# Mutating a minibinder against a Runella antirepressor domain protein

The target is an antirepressor protein C-terminal domain-containing protein from Runella.

Target sequence: MKIKLKELLKDSYSMKETAELLGFKNRAMMFSFLRRYNIINGSLPAREFLIMEYFDVQNYKIRNRKGECFKAVPLIRVTQAGVKFIEDLHHLLTKDQYAPHFTQK

Starting binder: MSKEEMIEQAEEVAEILHIVWDNTPFTIDEMGPLAMELLKSRPGLAFDYEKLNQFAREFEEIKKKYGGDEDKQFEEMIKAMLRIVRQ

Predicted structure:
Amino acid sequence: MKIKLKELLKDSYSMKETAELLGFKNRAMMFSFLRRYNIINGSLPAREFLIMEYFDVQNYKIRNRKGECFKAVPLIRVTQAGVKFIEDLHHLLTKDQYAPHFTQK
Amino acid sequence: MSKEEMIEQAEEVAEILHIVWDNTPFTIDEMGPLAMELLKSRPGLAFDYEKLNQFAREFEEIKKKYGGDEDKQFEEMIKAMLRIVRQ
């Protein structure tokens, strides 16, 4: 059994896994990138990217030892389509960041 | 409460913190207070005010030492938490 193959066939990825797969320095850099371009607003993906099913938001209920909900946190999962979307966007905007083109052929 | 049970509870807190860290845009400055809230919520850990103060102090030192590397700061915070539980 190959752990990498099983992981690649998952329905979704964590934000940290996505950042690692796509070569961001870390998850914080990917979040900063996504917020800069309004893909994520605050703690949640913008509605249009949820409709496109690039992300899946899961309500994570943190419970104390008595089973009582102590805190609820929205976890952002990234679908395979979402990974591709972020990859394409990052490549596009990284080229613009390095060298502005004054002439195009 | 046995030492083994205290360590198990602390490892549960660490797992919760990893789930949140991996899947949210929380900063290291948000993770520290969350860790303290979780430790306070589990009285079996015997994480009294002295240990909470020590953790808070070490967390501030970790942030200074590893400025610019939030993943390292997070990992060191988890290590400090687990070490302090064992004291």

All structures and binding effects here are computed, not measured.

## 1. Val20 to Ile, Pro25 to Glu, Leu34 to Tyr

Binder Val20 touches target Tyr60, Pro25 touches target Phe31 and Ser43, and Leu34 touches target Lys71. Which way, if any, do these mutations move predicted binding?

Result: Downward, so the starting design remains the reference, our best so far. Ile20 adds target Val73, and Glu25 trades Ser43 for a salt bridge with target Arg35. Losing proline's rigidity may outweigh these gains.

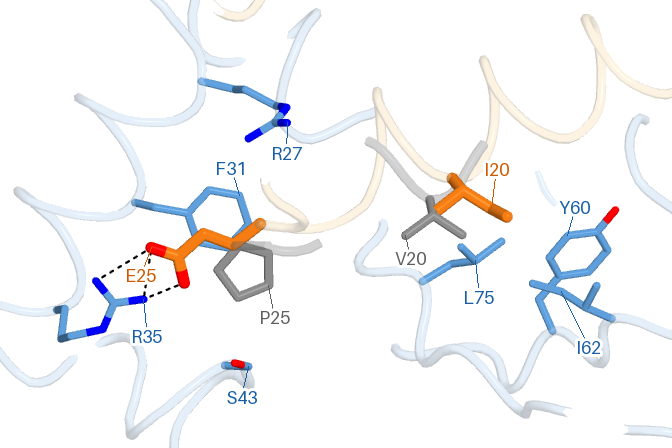
Pro25 to Glu and Val20 to Ile near target Phe31, Arg35 and Tyr60, with old side chains gray, new ones orange and target residues blue. The close-ups each come from a single predicted structure, whose polar contacts are dashed; the text counts only contacts that most of the models share.

## 2. Trp21 to Met, Thr24 to Gly, Phe26 to Tyr

All three original residues make backbone hydrogen bonds to target Arg27. Trp21 also leans against it, and Phe26 meets target Val73. Is binding tightened or loosened?

Result: Greatly loosened, the prediction says. Those bonds survive and Tyr26 hydrogen-bonds to target Pro74, but Met21 loses the Arg27 packing. Glycine may also make the loop too flexible.

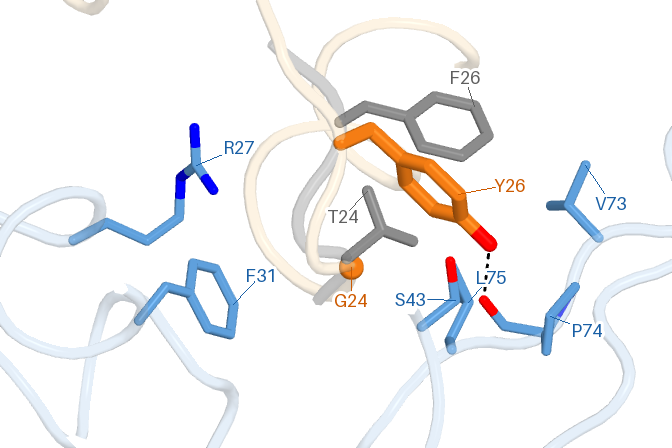
Phe26 to Tyr and Thr24 to Gly near target Arg27, Val73 and Pro74.

## 3. His18 to Lys, Thr27 to Ser, Gly32 to Phe

None of these binder positions steadily contacts the target. Is this mutant predicted to bind worse than the reference?

Result: No, it is about equivalent, and is not kept. Ser27 only grazes target Arg27 and the others remain unengaged, which probably explains the tolerance.

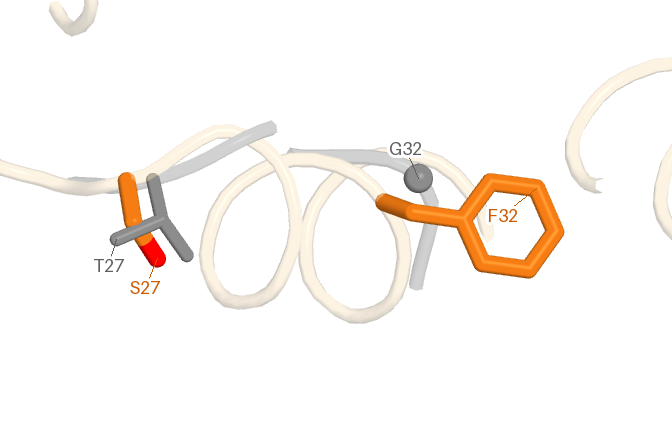
Thr27 to Ser and Gly32 to Phe, with no target residue close enough to draw.

## 4. Ser41 to Val, Ile62 to Leu, Lys65 to Arg

Binder Ser41 rests on target Phe70, while the other two lack steady contacts. Where, if anywhere, does predicted binding move?

Result: Upward, and all three mutations enter the reference. Val41 keeps Phe70, adds target Asn64 and forms a backbone hydrogen bond with target Arg65. Binder Arg42 also reaches Asn64. Nonpolar valine may sit better against the aromatic ring. The other new residues stay off the interface, but could contribute indirectly.

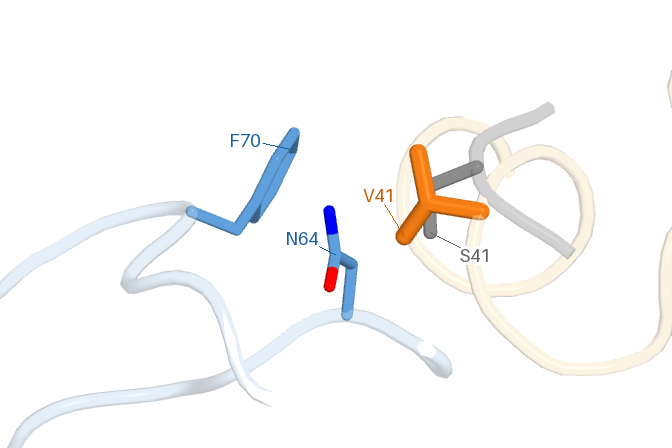
Ser41 to Val near target Asn64 and Phe70.

## 5. Leu34 to Ile, Glu37 to Asp, Arg42 to Tyr

Binder Leu34 touches target Lys71, while Glu37 salt-bridges that lysine and touches target Phe70. Arg42 meets target Asn64 and hydrogen-bonds to target Arg63's backbone. Does modelled binding tighten or loosen?

Result: It loosens sharply. Ile34 keeps its contact, but Asp37 loses the bridge, probably being too short. Tyr42 lies against target Asn64 and Arg65 without the hydrogen bond.

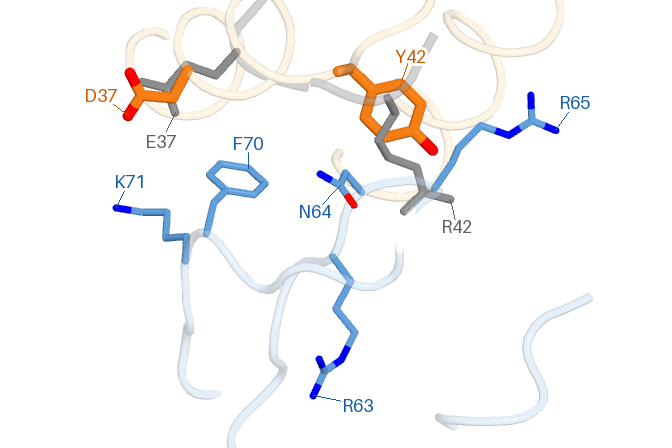
Arg42 to Tyr and Glu37 to Asp near target Arg63, Phe70 and Lys71.

## 6. Val20 to Leu, Thr24 to Leu, Glu70 to Leu

Binder Val20 touches target Tyr60. Binder Thr24 and Glu70 hold target Arg27 by a backbone hydrogen bond and a salt bridge, respectively. Is predicted binding worse than the reference's?

Result: Yes, far worse. Leu20 adds target Ile62, and Leu24 adds target Val73 and Leu75. However, the salt bridge vanishes, as does binder Asn23's backbone bond to target Ile76. Extra hydrophobic contact apparently cannot compensate.

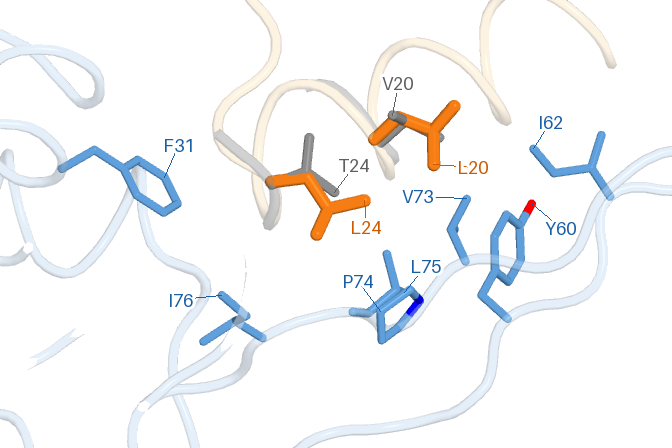
Thr24 to Leu and Val20 to Leu near target Tyr60, Val73 and Leu75.

## 7. Ile19 to Phe, Trp21 to Tyr, Phe26 to Asp

Binder Ile19 sits against target Tyr60 and Leu75, while Trp21 and Phe26 engage target Arg27. Which way, if any, does computed binding shift?

Result: Steeply downward. These contacts persist and Tyr21 adds a hydrogen bond to Arg27, so the contacts do not explain the drop.

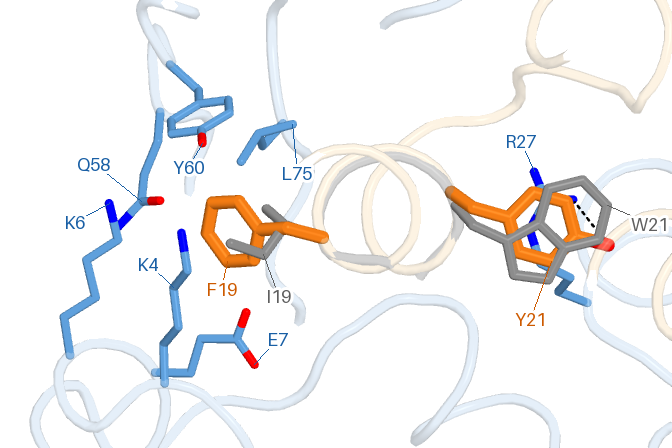
Ile19 to Phe and Trp21 to Tyr near target Arg27, Tyr60 and Leu75.

## 8. Val20 to Pro, Glu37 to Asp, Glu70 to Gln

Binder Val20 meets target Tyr60, and the two glutamates pair with target Lys71 and Arg27. Is binding tightened or loosened?

Result: Predicted to be much looser. The mutant cannot be placed reliably on the target, so its contacts are unknown. Proline may disrupt the first helix, and glutamine lacks the charge for a salt bridge.

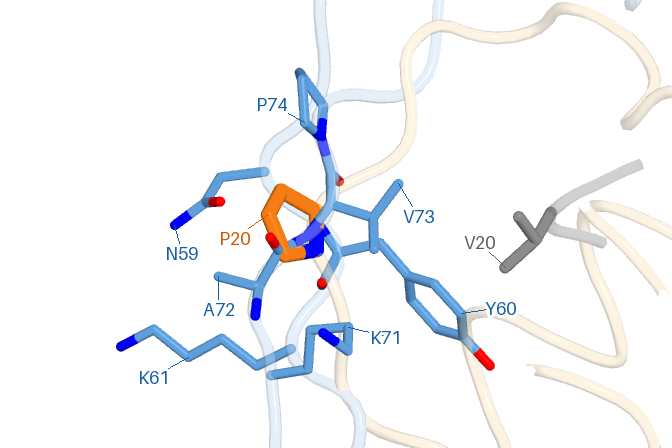
Val20 to Pro, overlaid on the reference pose, near target Tyr60 and Val73.

## 9. Glu37 to Tyr, Glu70 to Asp, Asp71 to Glu

Binder Glu37 and Glu70 bridge to target Lys71 and Arg27, while binder Asp71 brushes target Lys16 and Asn26. Is this mutant expected to bind worse than the reference?

Result: Yes, much worse. Glu71 gains a salt bridge with Lys16 and Tyr37 still touches target Phe70, but both original bridges disappear. Where a charge sits seems to matter.

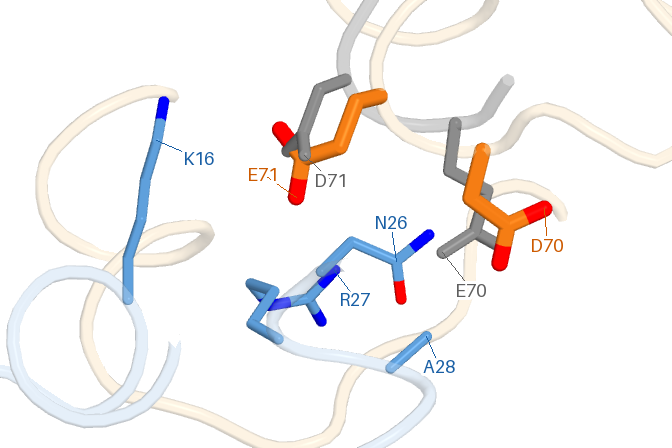
Asp71 to Glu and Glu70 to Asp near target Lys16, Asn26 and Arg27.

## 10. Gln9 to Leu, Asn23 to Lys, Pro25 to Glu

Binder Gln9 touches target Arg65, Asn23 hydrogen-bonds to target Ile76 and Arg77, and Pro25 meets target Phe31, Arg35 and Ser43. In what direction, if any, does predicted binding go?

Result: Far downward, with no dependable binding geometry. One plausible cause is repulsion between the new lysine and target Arg77.

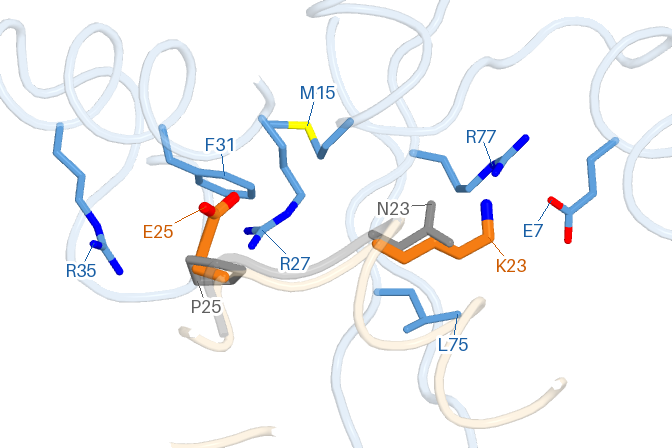
Pro25 to Glu and Asn23 to Lys, overlaid on the reference pose, near target Phe31 and Arg77.

## 11. Pro25 to Ile, Leu34 to Glu, Val41 to Ile

Binder Pro25 lies against target Phe31, Leu34 against target Lys71, and Val41 against target Asn64 and Phe70. Does computed binding tighten or loosen?

Result: It loosens greatly. Ile25 reaches target Ile40 and Ile76, and Glu34 salt-bridges Lys71. Ile41, perhaps too bulky, loses Asn64 and the backbone bond to target Arg65.

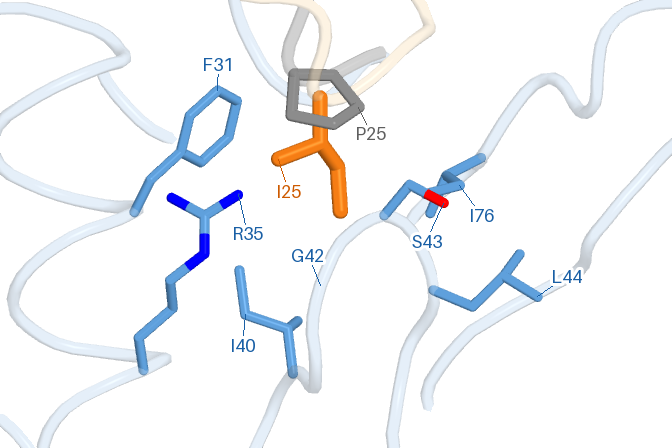
Pro25 to Ile near target Phe31, Ile40 and Ile76.

## 12. Ile16 to Val, Glu37 to Thr, Leu38 to Phe

Binder Ile16 touches target Ile62. Binder Glu37 and Leu38 share target Phe70, with Glu37 also bridging to target Lys71. Is modelled binding worse than the reference's?

Result: Yes, far worse, although Val16 adds target Tyr60 and Phe38 adds target Ile62. Thr37 loses the salt bridge, and its branched side chain may unsettle the second helix.

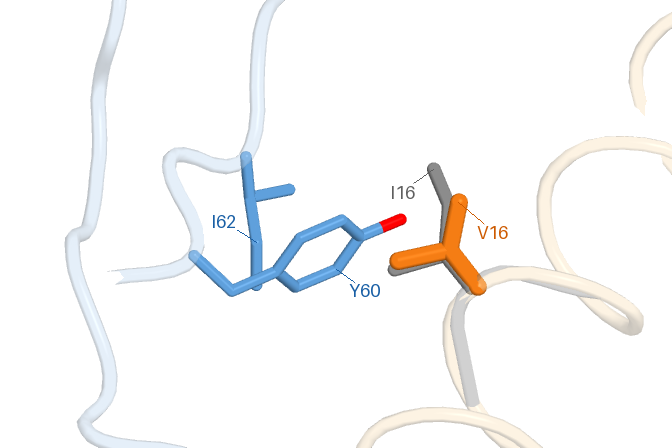
Ile16 to Val near target Tyr60 and Ile62.

## 13. Val20 to Leu, Asp22 to Glu, Leu38 to Met

Binder Val20 and Leu38 touch target Tyr60 and Phe70, respectively, and Asp22 makes backbone bonds with target Met15 and Lys16. Which way, if any, does predicted binding move?

Result: Downward. Leu20 adds target Val73 and Met38 adds target Ile62. Glu22 hydrogen-bonds to target Ser14 but approaches target Glu17, whose like charge may repel it.

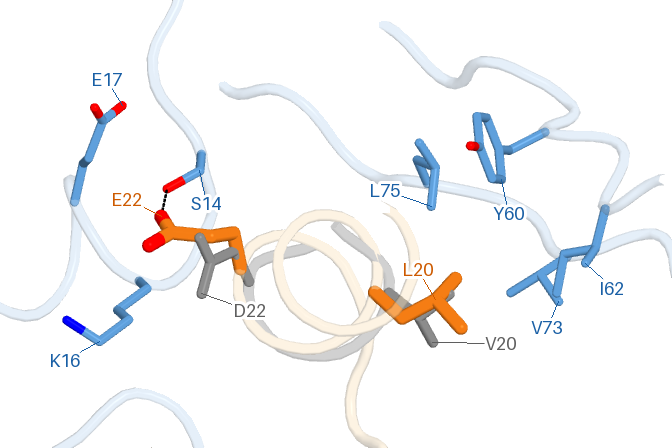
Asp22 to Glu and Val20 to Leu near target Ser14, Glu17 and Tyr60.

## 14. Pro25 to Phe, Arg42 to Lys, Glu70 to Met

Binder Pro25 contacts target Phe31, Arg42 contacts target Arg63 and Asn64, and Glu70 pairs with target Arg27. Is binding tightened or loosened?

Result: Loosened, by the prediction. Phe25 reaches more of the target, including Met15 and Ile76, but binder Asp22 releases target Lys16, suggesting a shifted fit. Lys42 keeps only Arg63. Binder Asp71 takes over the Arg27 bridge, possibly cushioning the loss.

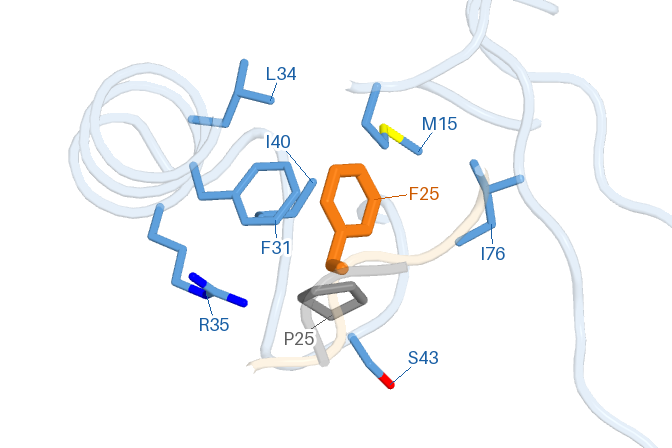
Pro25 to Phe near target Met15, Phe31 and Ile76.

## 15. His18 to Asn, Pro43 to Ala, Ala46 to Glu

These binder residues have no lasting target contacts. Is this mutant predicted to bind worse than the reference?

Result: No, it is better, and all three mutations carry forward. None gains a steady contact, but binder Leu38 now reaches target Ile62. The altered loop might let the second helix settle differently, though the contacts leave the cause unclear.

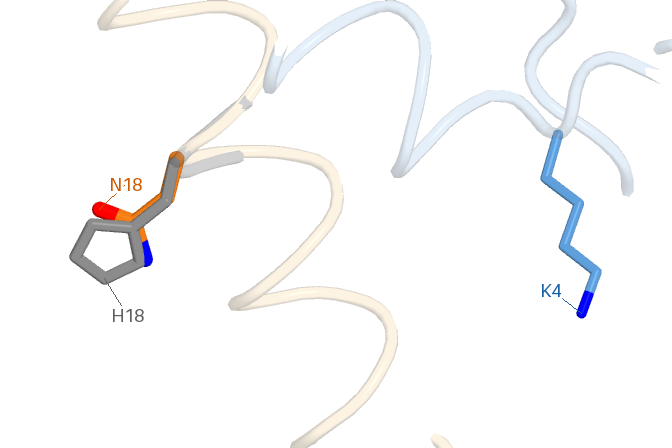
His18 to Asn near target Lys4.

## 16. Phe26 to His, Arg42 to Ser, Glu70 to Leu

Binder Phe26 touches target Val73, Arg42 hydrogen-bonds to target Arg63, and Glu70 salt-bridges target Arg27. Where, if anywhere, does computed binding go?

Result: Sharply downward. All three interactions disappear, along with binder Val41's backbone bond to target Arg65. Serine probably lacks the reach, and leucine has no charge to offer.

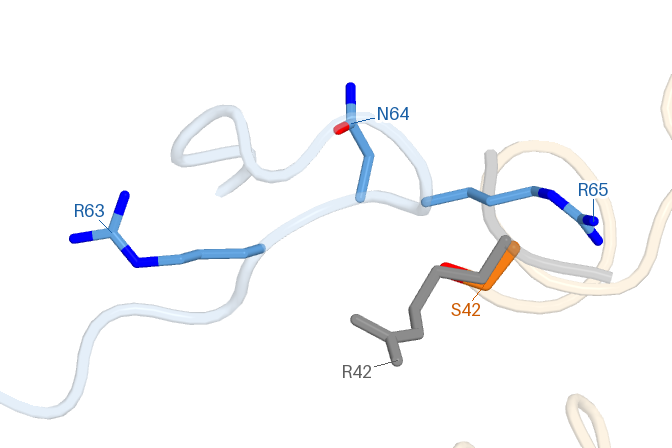
Arg42 to Ser near target Arg63, Asn64 and Arg65.

## What this target wants

The best design is mutant 15, predicted to bind far better than the start. It carries His18 to Asn, Ser41 to Val, Pro43 to Ala, Ala46 to Glu, Ile62 to Leu and Lys65 to Arg.

Final binder: MSKEEMIEQAEEVAEILNIVWDNTPFTIDEMGPLAMELLKVRAGLEFDYEKLNQFAREFEELKKRYGGDEDKQFEEMIKAMLRIVRQ

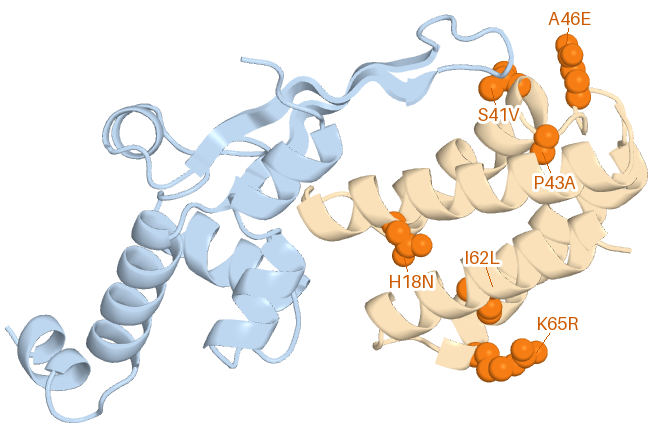
The final complex, with the target pale blue, the binder pale orange and mutated side chains as orange spheres.

Because mutations came in groups, individual preferences are inferences. The predictions favor aliphatic binder residues at 16, 19 and 20 against the patch formed by target Tyr60, Ile62 and Leu75. They also favor preserving binder Trp21 through Phe26, a stretch rich in backbone hydrogen bonds, with aromatic ends, a short acid at 22, neutral Asn23 and rigid Pro25.

Around target Phe70 and Lys71, they favor binder Leu34, Glu37, Leu38 and a compact, nonpolar Val41. Long charged side chains suit binder Arg42, which reaches target Arg63's backbone, and binder Glu70, which pairs with target Arg27.

The predictions discourage shortening or neutralizing those glutamates, putting proline in the first helix, bringing like charges together, and adding bulk at the expense of existing hydrogen bonds.